The target is 3-dehydroquinate dehydratase from Enterobacterales, possibly just one domain of it: MRMPAGVKVIMSNHDFHKTPAQEDIIYRLRRMQDLGADLPKIAVMPQSPQDVLTLLAATLTMKEKYATRPLITMSMANPWR

We start from this antibody Fv: VH: QVQLVQSGAEVKKPGSSVKVSCKASGGTFRGSKFSWVRQAPGQGLEWMGWILPIKGKANYAQKFQGRVIITADESSNTAYMELNSLKSEDTAVYYCAKDNFDFDNSDSSDDSEYSYIWGQGTMVTVSS VL: DIVLTQTPLSLPVSLGDQASISCRSSQSLNFFENNSFLHWYLQKPGQSPKLLIYKASSRASGVPDRFSGSGSGTDFTLKISRVEAEDLGVYFCSQDVNLPTLTFGAGTKLELK

The two are predicted to dock like this:
Amino acid sequence: MRMPAGVKVIMSNHDFHKTPAQEDIIYRLRRMQDLGADLPKIAVMPQSPQDVLTLLAATLTMKEKYATRPLITMSMANPWR
Amino acid sequence: QVQLVQSGAEVKKPGSSVKVSCKASGGTFRGSKFSWVRQAPGQGLEWMGWILPIKGKANYAQKFQGRVIITADESSNTAYMELNSLKSEDTAVYYCAKDNFDFDNSDSSDDSEYSYIWGQGTMVTVSS
Amino acid sequence: DIVLTQTPLSLPVSLGDQASISCRSSQSLNFFENNSFLHWYLQKPGQSPKLLIYKASSRASGVPDRFSGSGSGTDFTLKISRVEAEDLGVYFCSQDVNLPTLTFGAGTKLELK
């Protein structure tokens, strides 16, 4: 069903200020997937190195348990600065 | 900030159709899920279907499949619900509701994203 | 389709009473561990529904702390620790799970004795 004669849809969600909790990241990605995104994408702002780990943990959980399609997850900055 | 304004009340005869509009202002339209829910007098809420304008296809509750048409017009930021072959049991207040979560490149740093914003409702009365 | 069963359908109270409303789902509403796609709304006469609780237990902005939600999976509870006059109306649970179906409970009318 990759090319059903329609346009592929990327759905994007951002948090330009912080990294949400792991459960919220998973919620947003699952909603995009369930609403028909061909490529769910989330980008979030880390305030610490721990925030990058939170995003990676959410990404791993999505890929192992819930994802039925490719995802993009992005931490938008270098927290060491 | 986001507001949904619906068209005015209507009185219809059995067998006719009604088309209710829901104009959105504030926020984005294209990446927002718009749902239609009705409430008969003294009754609970009944989901009818939804549309996500970026996808263009509507999804319908099984009960309404074949009788309801849900559309969206990006040029006017307006969602529509048309219900055909009206019966007296279709007498209800019809609500549009917008998912606060936006799926088209929006900043979602607010917890309100887990709720819906509701229009004021449109009373549709079906009587002979 | 997911069915949400609310009990009681009518809940007569005196002001200051504690109130408790149950919502049971025909299927698990968990989306991650014990986090659930279950929300609570209050509808006052002539008004559209207003969100009280989202994700089973989180209070919406501006909702007083006398409202609390609990539960996960299939069994959920809304509690009001001390009922005030402004709390009267019809309470609905709702869900918006992975299958794109929005479902509501039948409602619980909170009314004065």

The site combines a strand and loop, Val9 to Lys18, with a helical face, Glu23 to Leu35. CDR-H3 runs along the strand, CDR-H2 covers Met11 and Leu35, and CDR-L1 lies against the helix around Tyr27. Antibody residues are marked VH or VL and numbered sequentially along each chain; unmarked residues are the target's. Every structure and every effect on binding here is a computational prediction, not a measurement.

We begin with VH Lys55Arg/Asp99Glu/Asn105Asp plus VL Phe32Gly, and predicted affinity falls. VH Arg55 reaches Asp38 but leaves Met11, and VH Glu99 loses the salt bridge to Arg31. VH Asp105 trades a backbone hydrogen bond with Ser12 for a bond to His14, while VL Gly32 gives up packing around Ile26. The pose shifts too, so no single edit can be blamed.

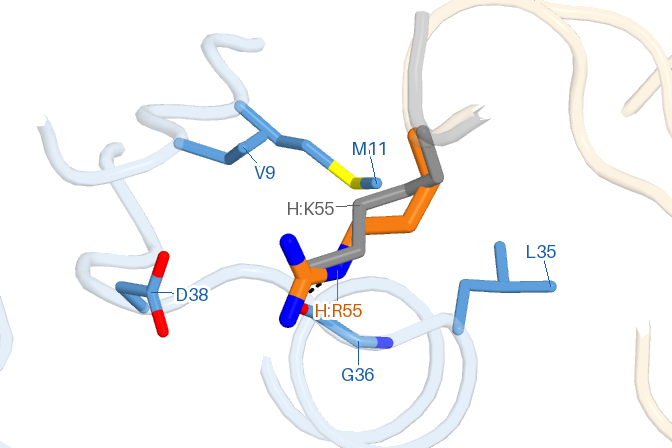
VH Lys55Arg near Val9, Met11 and Asp38, with the old side chain gray, the new one orange and target residues blue. In every panel, a dashed line is a polar contact in that particular model; some don't hold up in repeat predictions, and the text doesn't count them.

VH Tyr116Asp is predicted to be neutral. This CDR-H3 tyrosine only grazes Arg31, and the aspartate makes no lasting contact. We keep the starting design as the parent sequence.

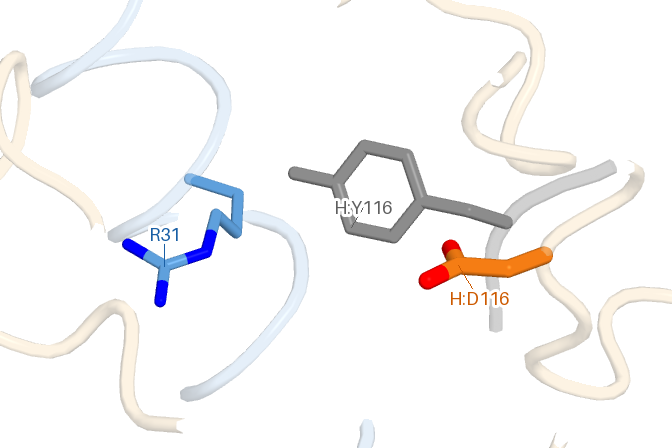
VH Tyr116Asp beside Arg31.

With VH Phe101Met, predicted affinity rises. The phenylalanine rests against Arg28 and Met32, whereas the methionine retains only Arg28. A flexible side chain may fit this part of CDR-H3 more easily, though the contacts show no clear gain. This mutant becomes the parent sequence.

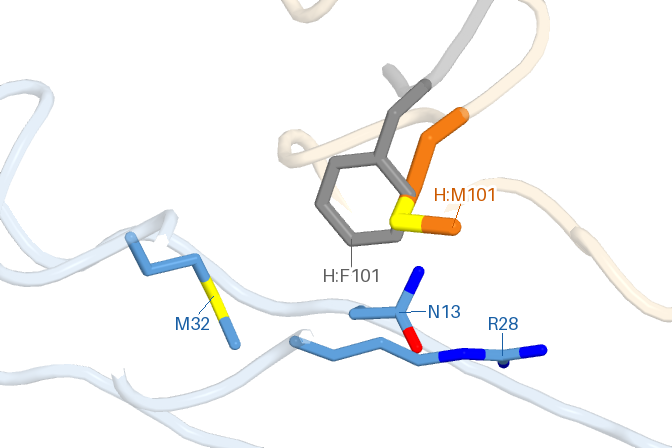
VH Phe101Met with Asn13, Arg28 and Met32.

The mutant VH Asn105Asp/Glu113Leu/Tyr114Asn plus VL Phe37Leu is a poorer predicted binder. VH Leu113 gains contact with Arg28, and VL Leu37 still meets Tyr27. However, VH Asp105 loses the backbone bond with Ser12, and VH Asn114 loses the hydrogen bond to Asp24. These lost polar contacts may outweigh the added packing.

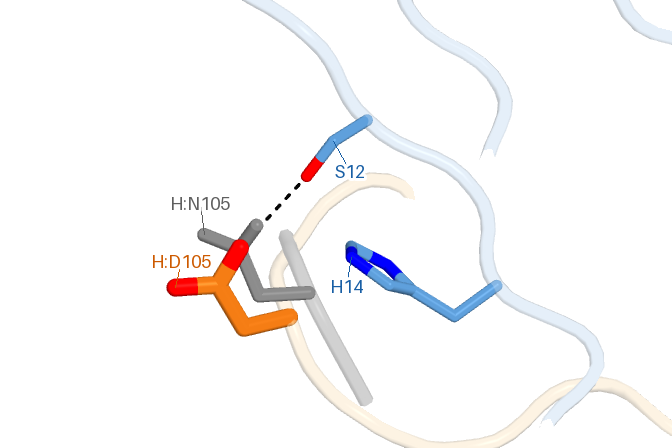
VH Asn105Asp with Ser12 and His14.

VH Lys57Arg leaves predicted affinity about the same. The CDR-H2 lysine merely brushes Arg2, and the arginine has no steady partner, as we might expect at the rim of an interface.

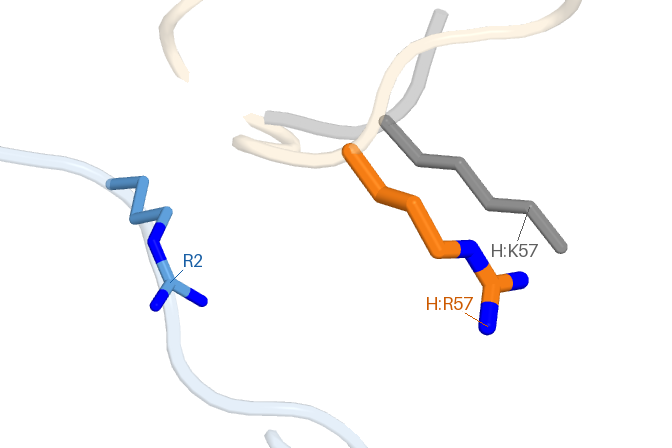
VH Lys57Arg near Arg2.

VH Asp104Ala is predicted to be deleterious. The backbone hydrogen bond from this position to Ser12 disappears. Alanine has the same backbone atoms, so the aspartate side chain probably helps hold CDR-H3 in a shape that pairs with the strand.

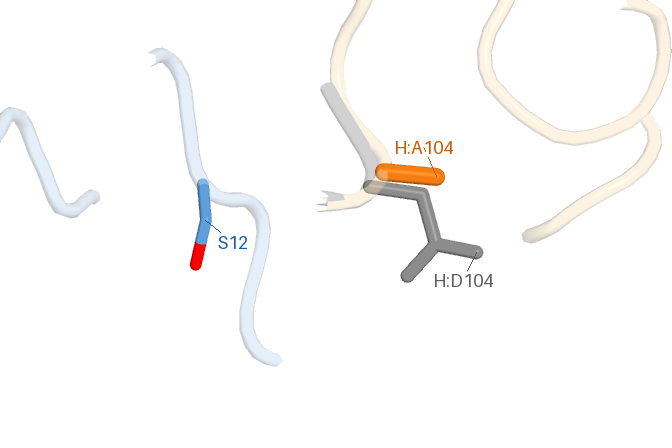
VH Asp104Ala beside Ser12.

For VH Lys33Ala/Tyr114Phe plus VL Phe32Gly/Pro100Lys, predicted affinity falls sharply. VH Ala33 removes a positive charge near Arg31, which ought to help, but VH Phe114 has no hydroxyl for Asp24. VL Gly32 abandons Gln22, Glu23, Ile26 and Thr61, and VL position 100 stays out of contact. Stripping the CDR-L1 side chain is a plausible cost, though it is never tested alone.

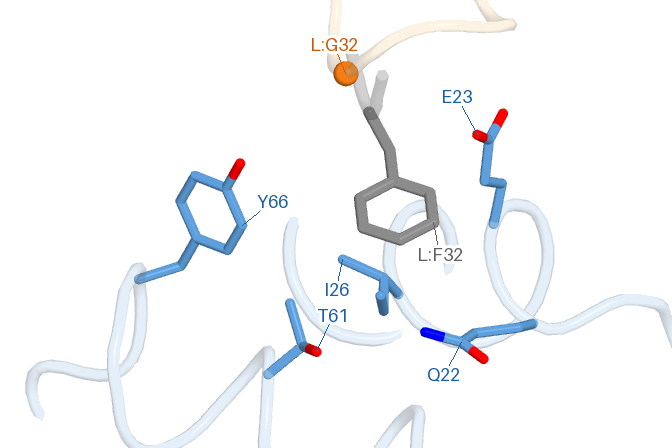
VL Phe32Gly with Gln22, Glu23, Ile26 and Thr61.

VH Tyr116Phe gives a poorer predicted binder. In the current parent sequence the tyrosine hydrogen-bonds to Arg31, which phenylalanine cannot do, and CDR-H3 also loses bonds to Ser12, Phe16 and His17. Since aspartate was tolerated earlier, this position may prefer a polar group, although the two edits had different parents.

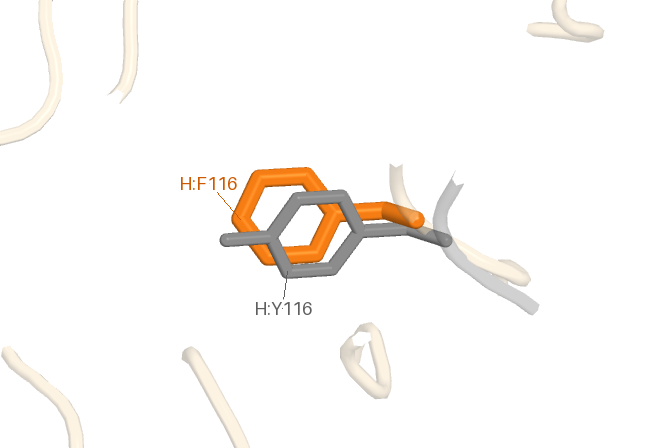
VH Tyr116Phe, with the old binder laid onto the new pose and no target residue close enough to draw.

VH Asp99Thr/Asn105Asp plus VL Phe31Met/Leu99Phe is predicted to be strongly deleterious. No reliable pose emerges, so we can describe only what the original residues do. VH Asp99 pairs with Arg31, VH Asn105 bonds to Ser12, VL Phe31 lies against Ile26, Tyr27 and Arg30, and VL Leu99 touches Asp34. Disturbing both strand and helix contacts may be too much at once.

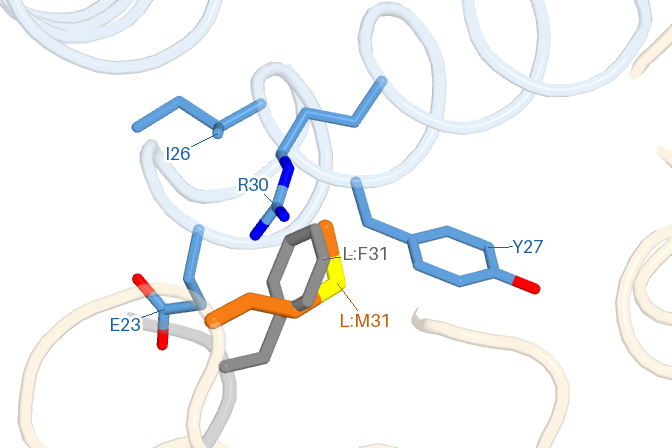
VL Phe31Met with Glu23, Ile26, Tyr27 and Arg30.

VH Phe103Tyr plus VL Phe32Val is a better predicted binder. VH Tyr103 keeps its ring against Met11, Met32 and Leu35 and its backbone bond to Ser12, and adds a hydrogen bond to Arg31. Tyrosine seems well suited to a greasy patch with a charged edge. The smaller VL Val32 leaves Gln22 and Thr61, stays on Glu23 and Ile26, and picks up Tyr27. Either edit could be responsible, and both enter the parent sequence.

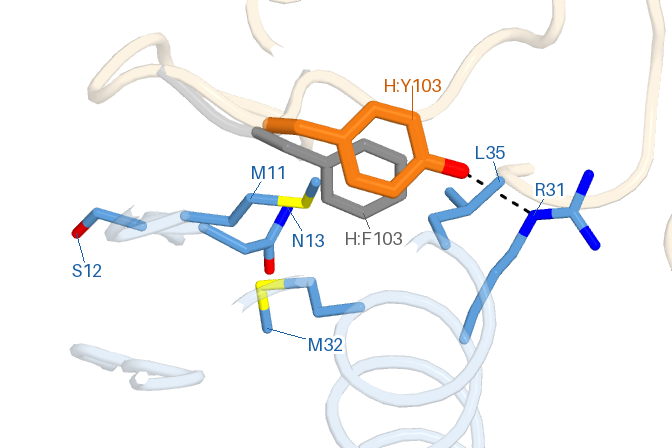
VH Phe103Tyr with Met11, Ser12, Arg31, Met32 and Leu35.

VH Lys57Arg/Ser106Gly plus VL Phe31Tyr/Asn35Ile is predicted to be beneficial. VL Tyr31 preserves the packing against Tyr27 and Arg30, and gains hydrogen bonds to Asp34 and to the backbone of Arg30 and Arg31. Elsewhere little changes: VH Arg57 is out of contact, VH Gly106 still skims His14 and Phe16, and VL Ile35 still meets Glu23. The new hydroxyl is the likeliest explanation, though it is not isolated here. All four edits join the parent sequence.

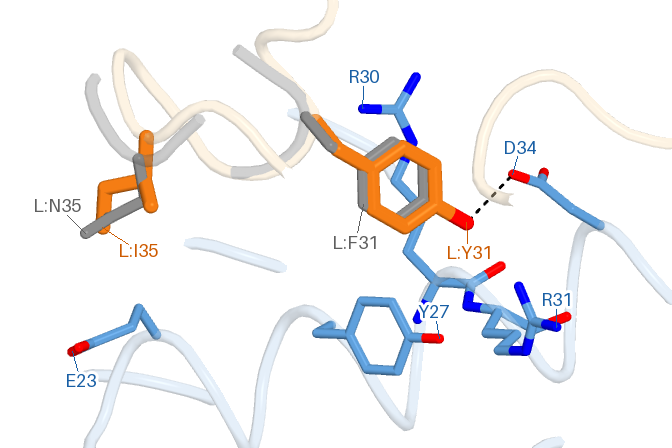
VL Phe31Tyr/Asn35Ile with Glu23, Tyr27, Arg30, Arg31 and Asp34.

Predicted affinity drops with VH Asn105Leu/Asp111Ser/Tyr114Arg plus VL Tyr31Gln. VH Leu105 loses the bonds to Ser12, and VL Gln31 retains only its backbone bond to Arg30. VH Arg114 trades a hydrogen bond to Asp24 for one to Tyr27, while VH Ser111 remains at the fringe of Arg28. Losses on both strand and helix could contribute.

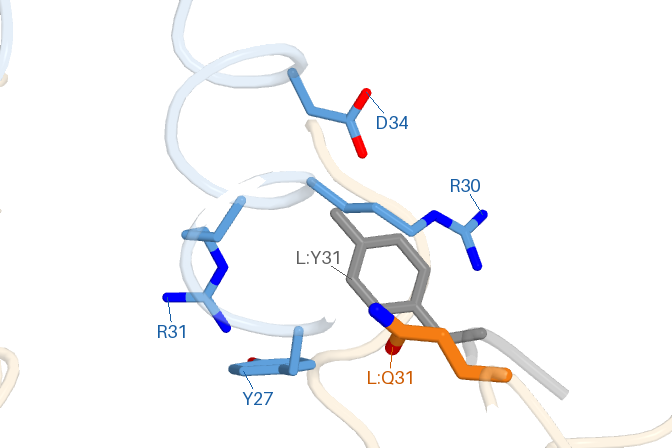
VL Tyr31Gln with Tyr27, Arg30, Arg31 and Asp34.

VL Tyr31Asn on its own is a far poorer predicted binder. It yields no trustworthy pose. Asparagine is polar, but probably too short to cover Tyr27 and Arg30 and reach Asp34 as the tyrosine does.

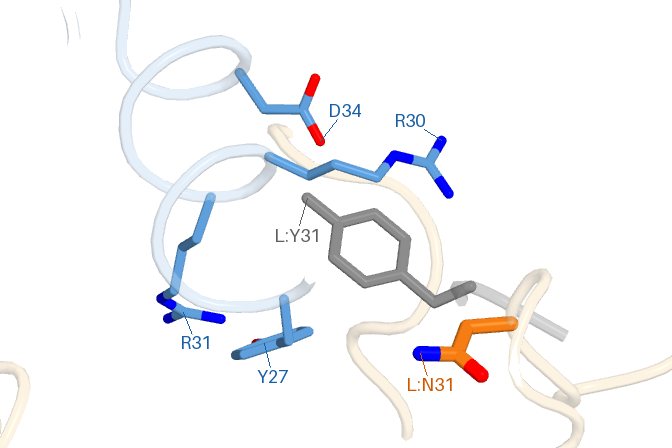
VL Tyr31Asn with Tyr27, Arg30, Arg31 and Asp34.

With VL Lys55Gly, predicted affinity falls steeply. This CDR-L2 lysine forms salt bridges with Glu23 and Asp24, and glycine reaches neither. CDR-H3 also loses bonds to Ser12 and Arg31, suggesting that the charge pairing helps position the whole antibody.

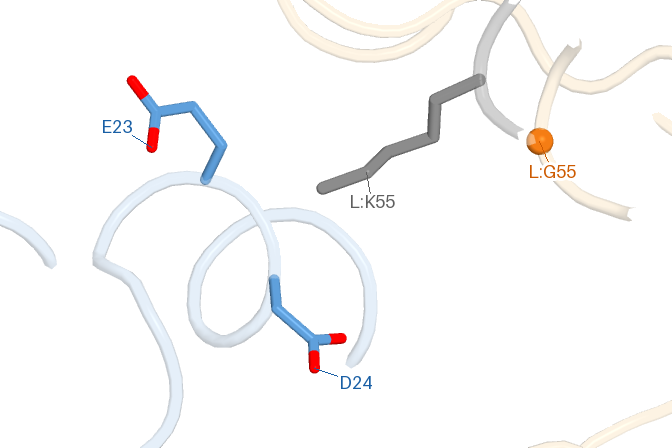
VL Lys55Gly with Glu23 and Asp24.

VH Leu52Ser/Tyr114Ala plus VL Tyr31Phe/Ile35Val is predicted to be highly deleterious. VH Ser52 loses Met11, and VH Ala114 leaves Asp24 and Tyr27. VL Val35 still touches Glu23. VL Phe31 packs broadly against the helix but makes none of the tyrosine's hydrogen bonds, so the mutant sacrifices both hydrophobic cover and polar anchoring.

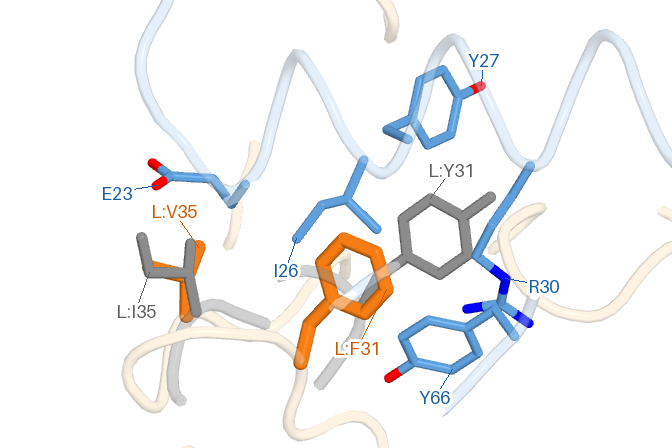
VL Tyr31Phe/Ile35Val with Glu23, Ile26, Tyr27 and Arg30, the old binder laid onto the new pose.

VH Ser108Phe plus VL Tyr31Phe/Ile35Val/Asp96Glu also lowers predicted affinity greatly. VH Phe108 rests against Arg28 but loses hydrogen bonds to it and to Asn13. VL Glu96 keeps the salt bridge to Arg31, though not the backbone bond, and VL Val35 stays on Glu23. VL Phe31 again lacks the tyrosine's bonds, a shared loss that hints at the hydroxyl's value without proving it.

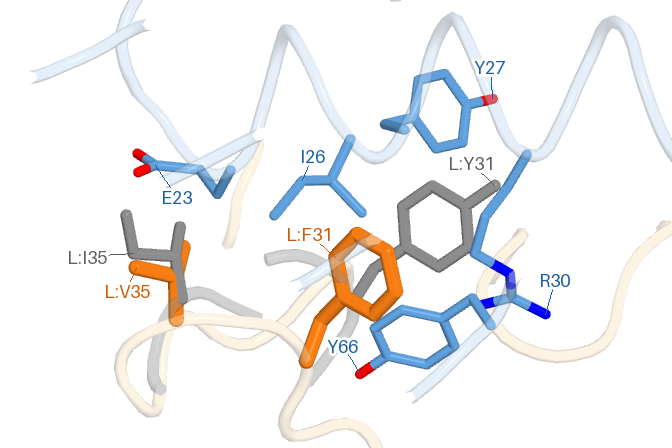
VL Tyr31Phe/Ile35Val with Tyr27, Arg30 and Tyr66, the old binder laid onto the new pose.

VH Tyr114Gly is predicted to be neutral. The ring's packing on Tyr27 and the bond to Asp24 go, but the glycine backbone bonds to Tyr27, and VH Glu113 moves against both residues. The loop appears to compensate, so we should be wary of blaming earlier losses on this position alone.

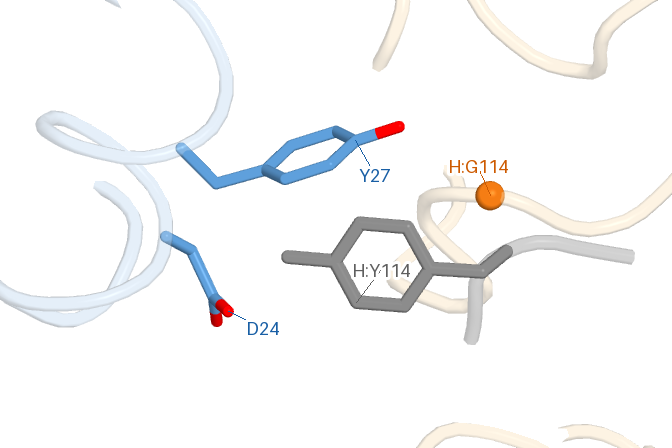
VH Tyr114Gly with Asp24 and Tyr27.

The best design therefore carries VH Lys57Arg/Phe101Met/Phe103Tyr/Ser106Gly and VL Phe31Tyr/Phe32Val/Asn35Ile. It is a far better predicted binder than the start, with a confidently modelled interface.

Its sequence is: VH: QVQLVQSGAEVKKPGSSVKVSCKASGGTFRGSKFSWVRQAPGQGLEWMGWILPIKGRANYAQKFQGRVIITADESSNTAYMELNSLKSEDTAVYYCAKDNMDYDNGDSSDDSEYSYIWGQGTMVTVSS VL: DIVLTQTPLSLPVSLGDQASISCRSSQSLNYVENISFLHWYLQKPGQSPKLLIYKASSRASGVPDRFSGSGSGTDFTLKISRVEAEDLGVYFCSQDVNLPTLTFGAGTKLELK

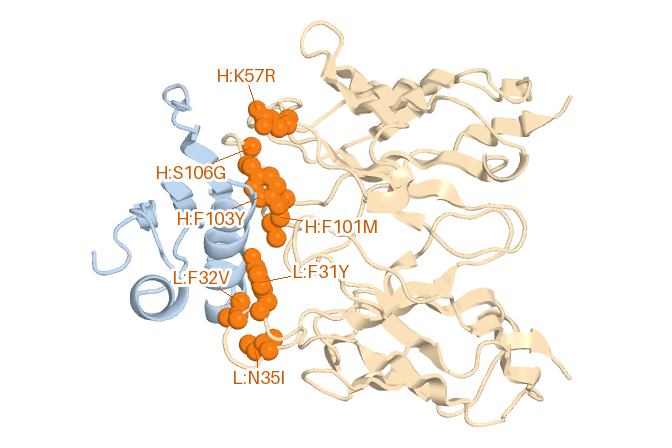
The final complex, with the target pale blue, the antibody pale orange and side chains that differ from the start as orange spheres.

So what does this target want? The predictions favor aromatic rings with hydrogen-bonding tips: tyrosine at VL 31, covering Tyr27 and Arg30 and reaching Asp34, and at VH 103, covering Met11, Met32 and Leu35 and reaching Arg31. They favor a positive charge at VL 55 for Glu23 and Asp24, and the best design keeps VH Asp99 and VL Asp96 facing Arg31. Along the strand, they favor VH Asp104 and, less certainly, VH Asn105 and VH Ser108. Modest hydrophobic side chains, such as VH Met101 and VL Val32, suit the helix, while VH 57 and VH 114 allow some freedom.

The predictions argue against shrinking VL Tyr31, removing VL Lys55, putting phenylalanine at VH 116 or loosening the pairing with Ser12. Glycine at VL 32 is also suspect, though it appears only alongside other edits.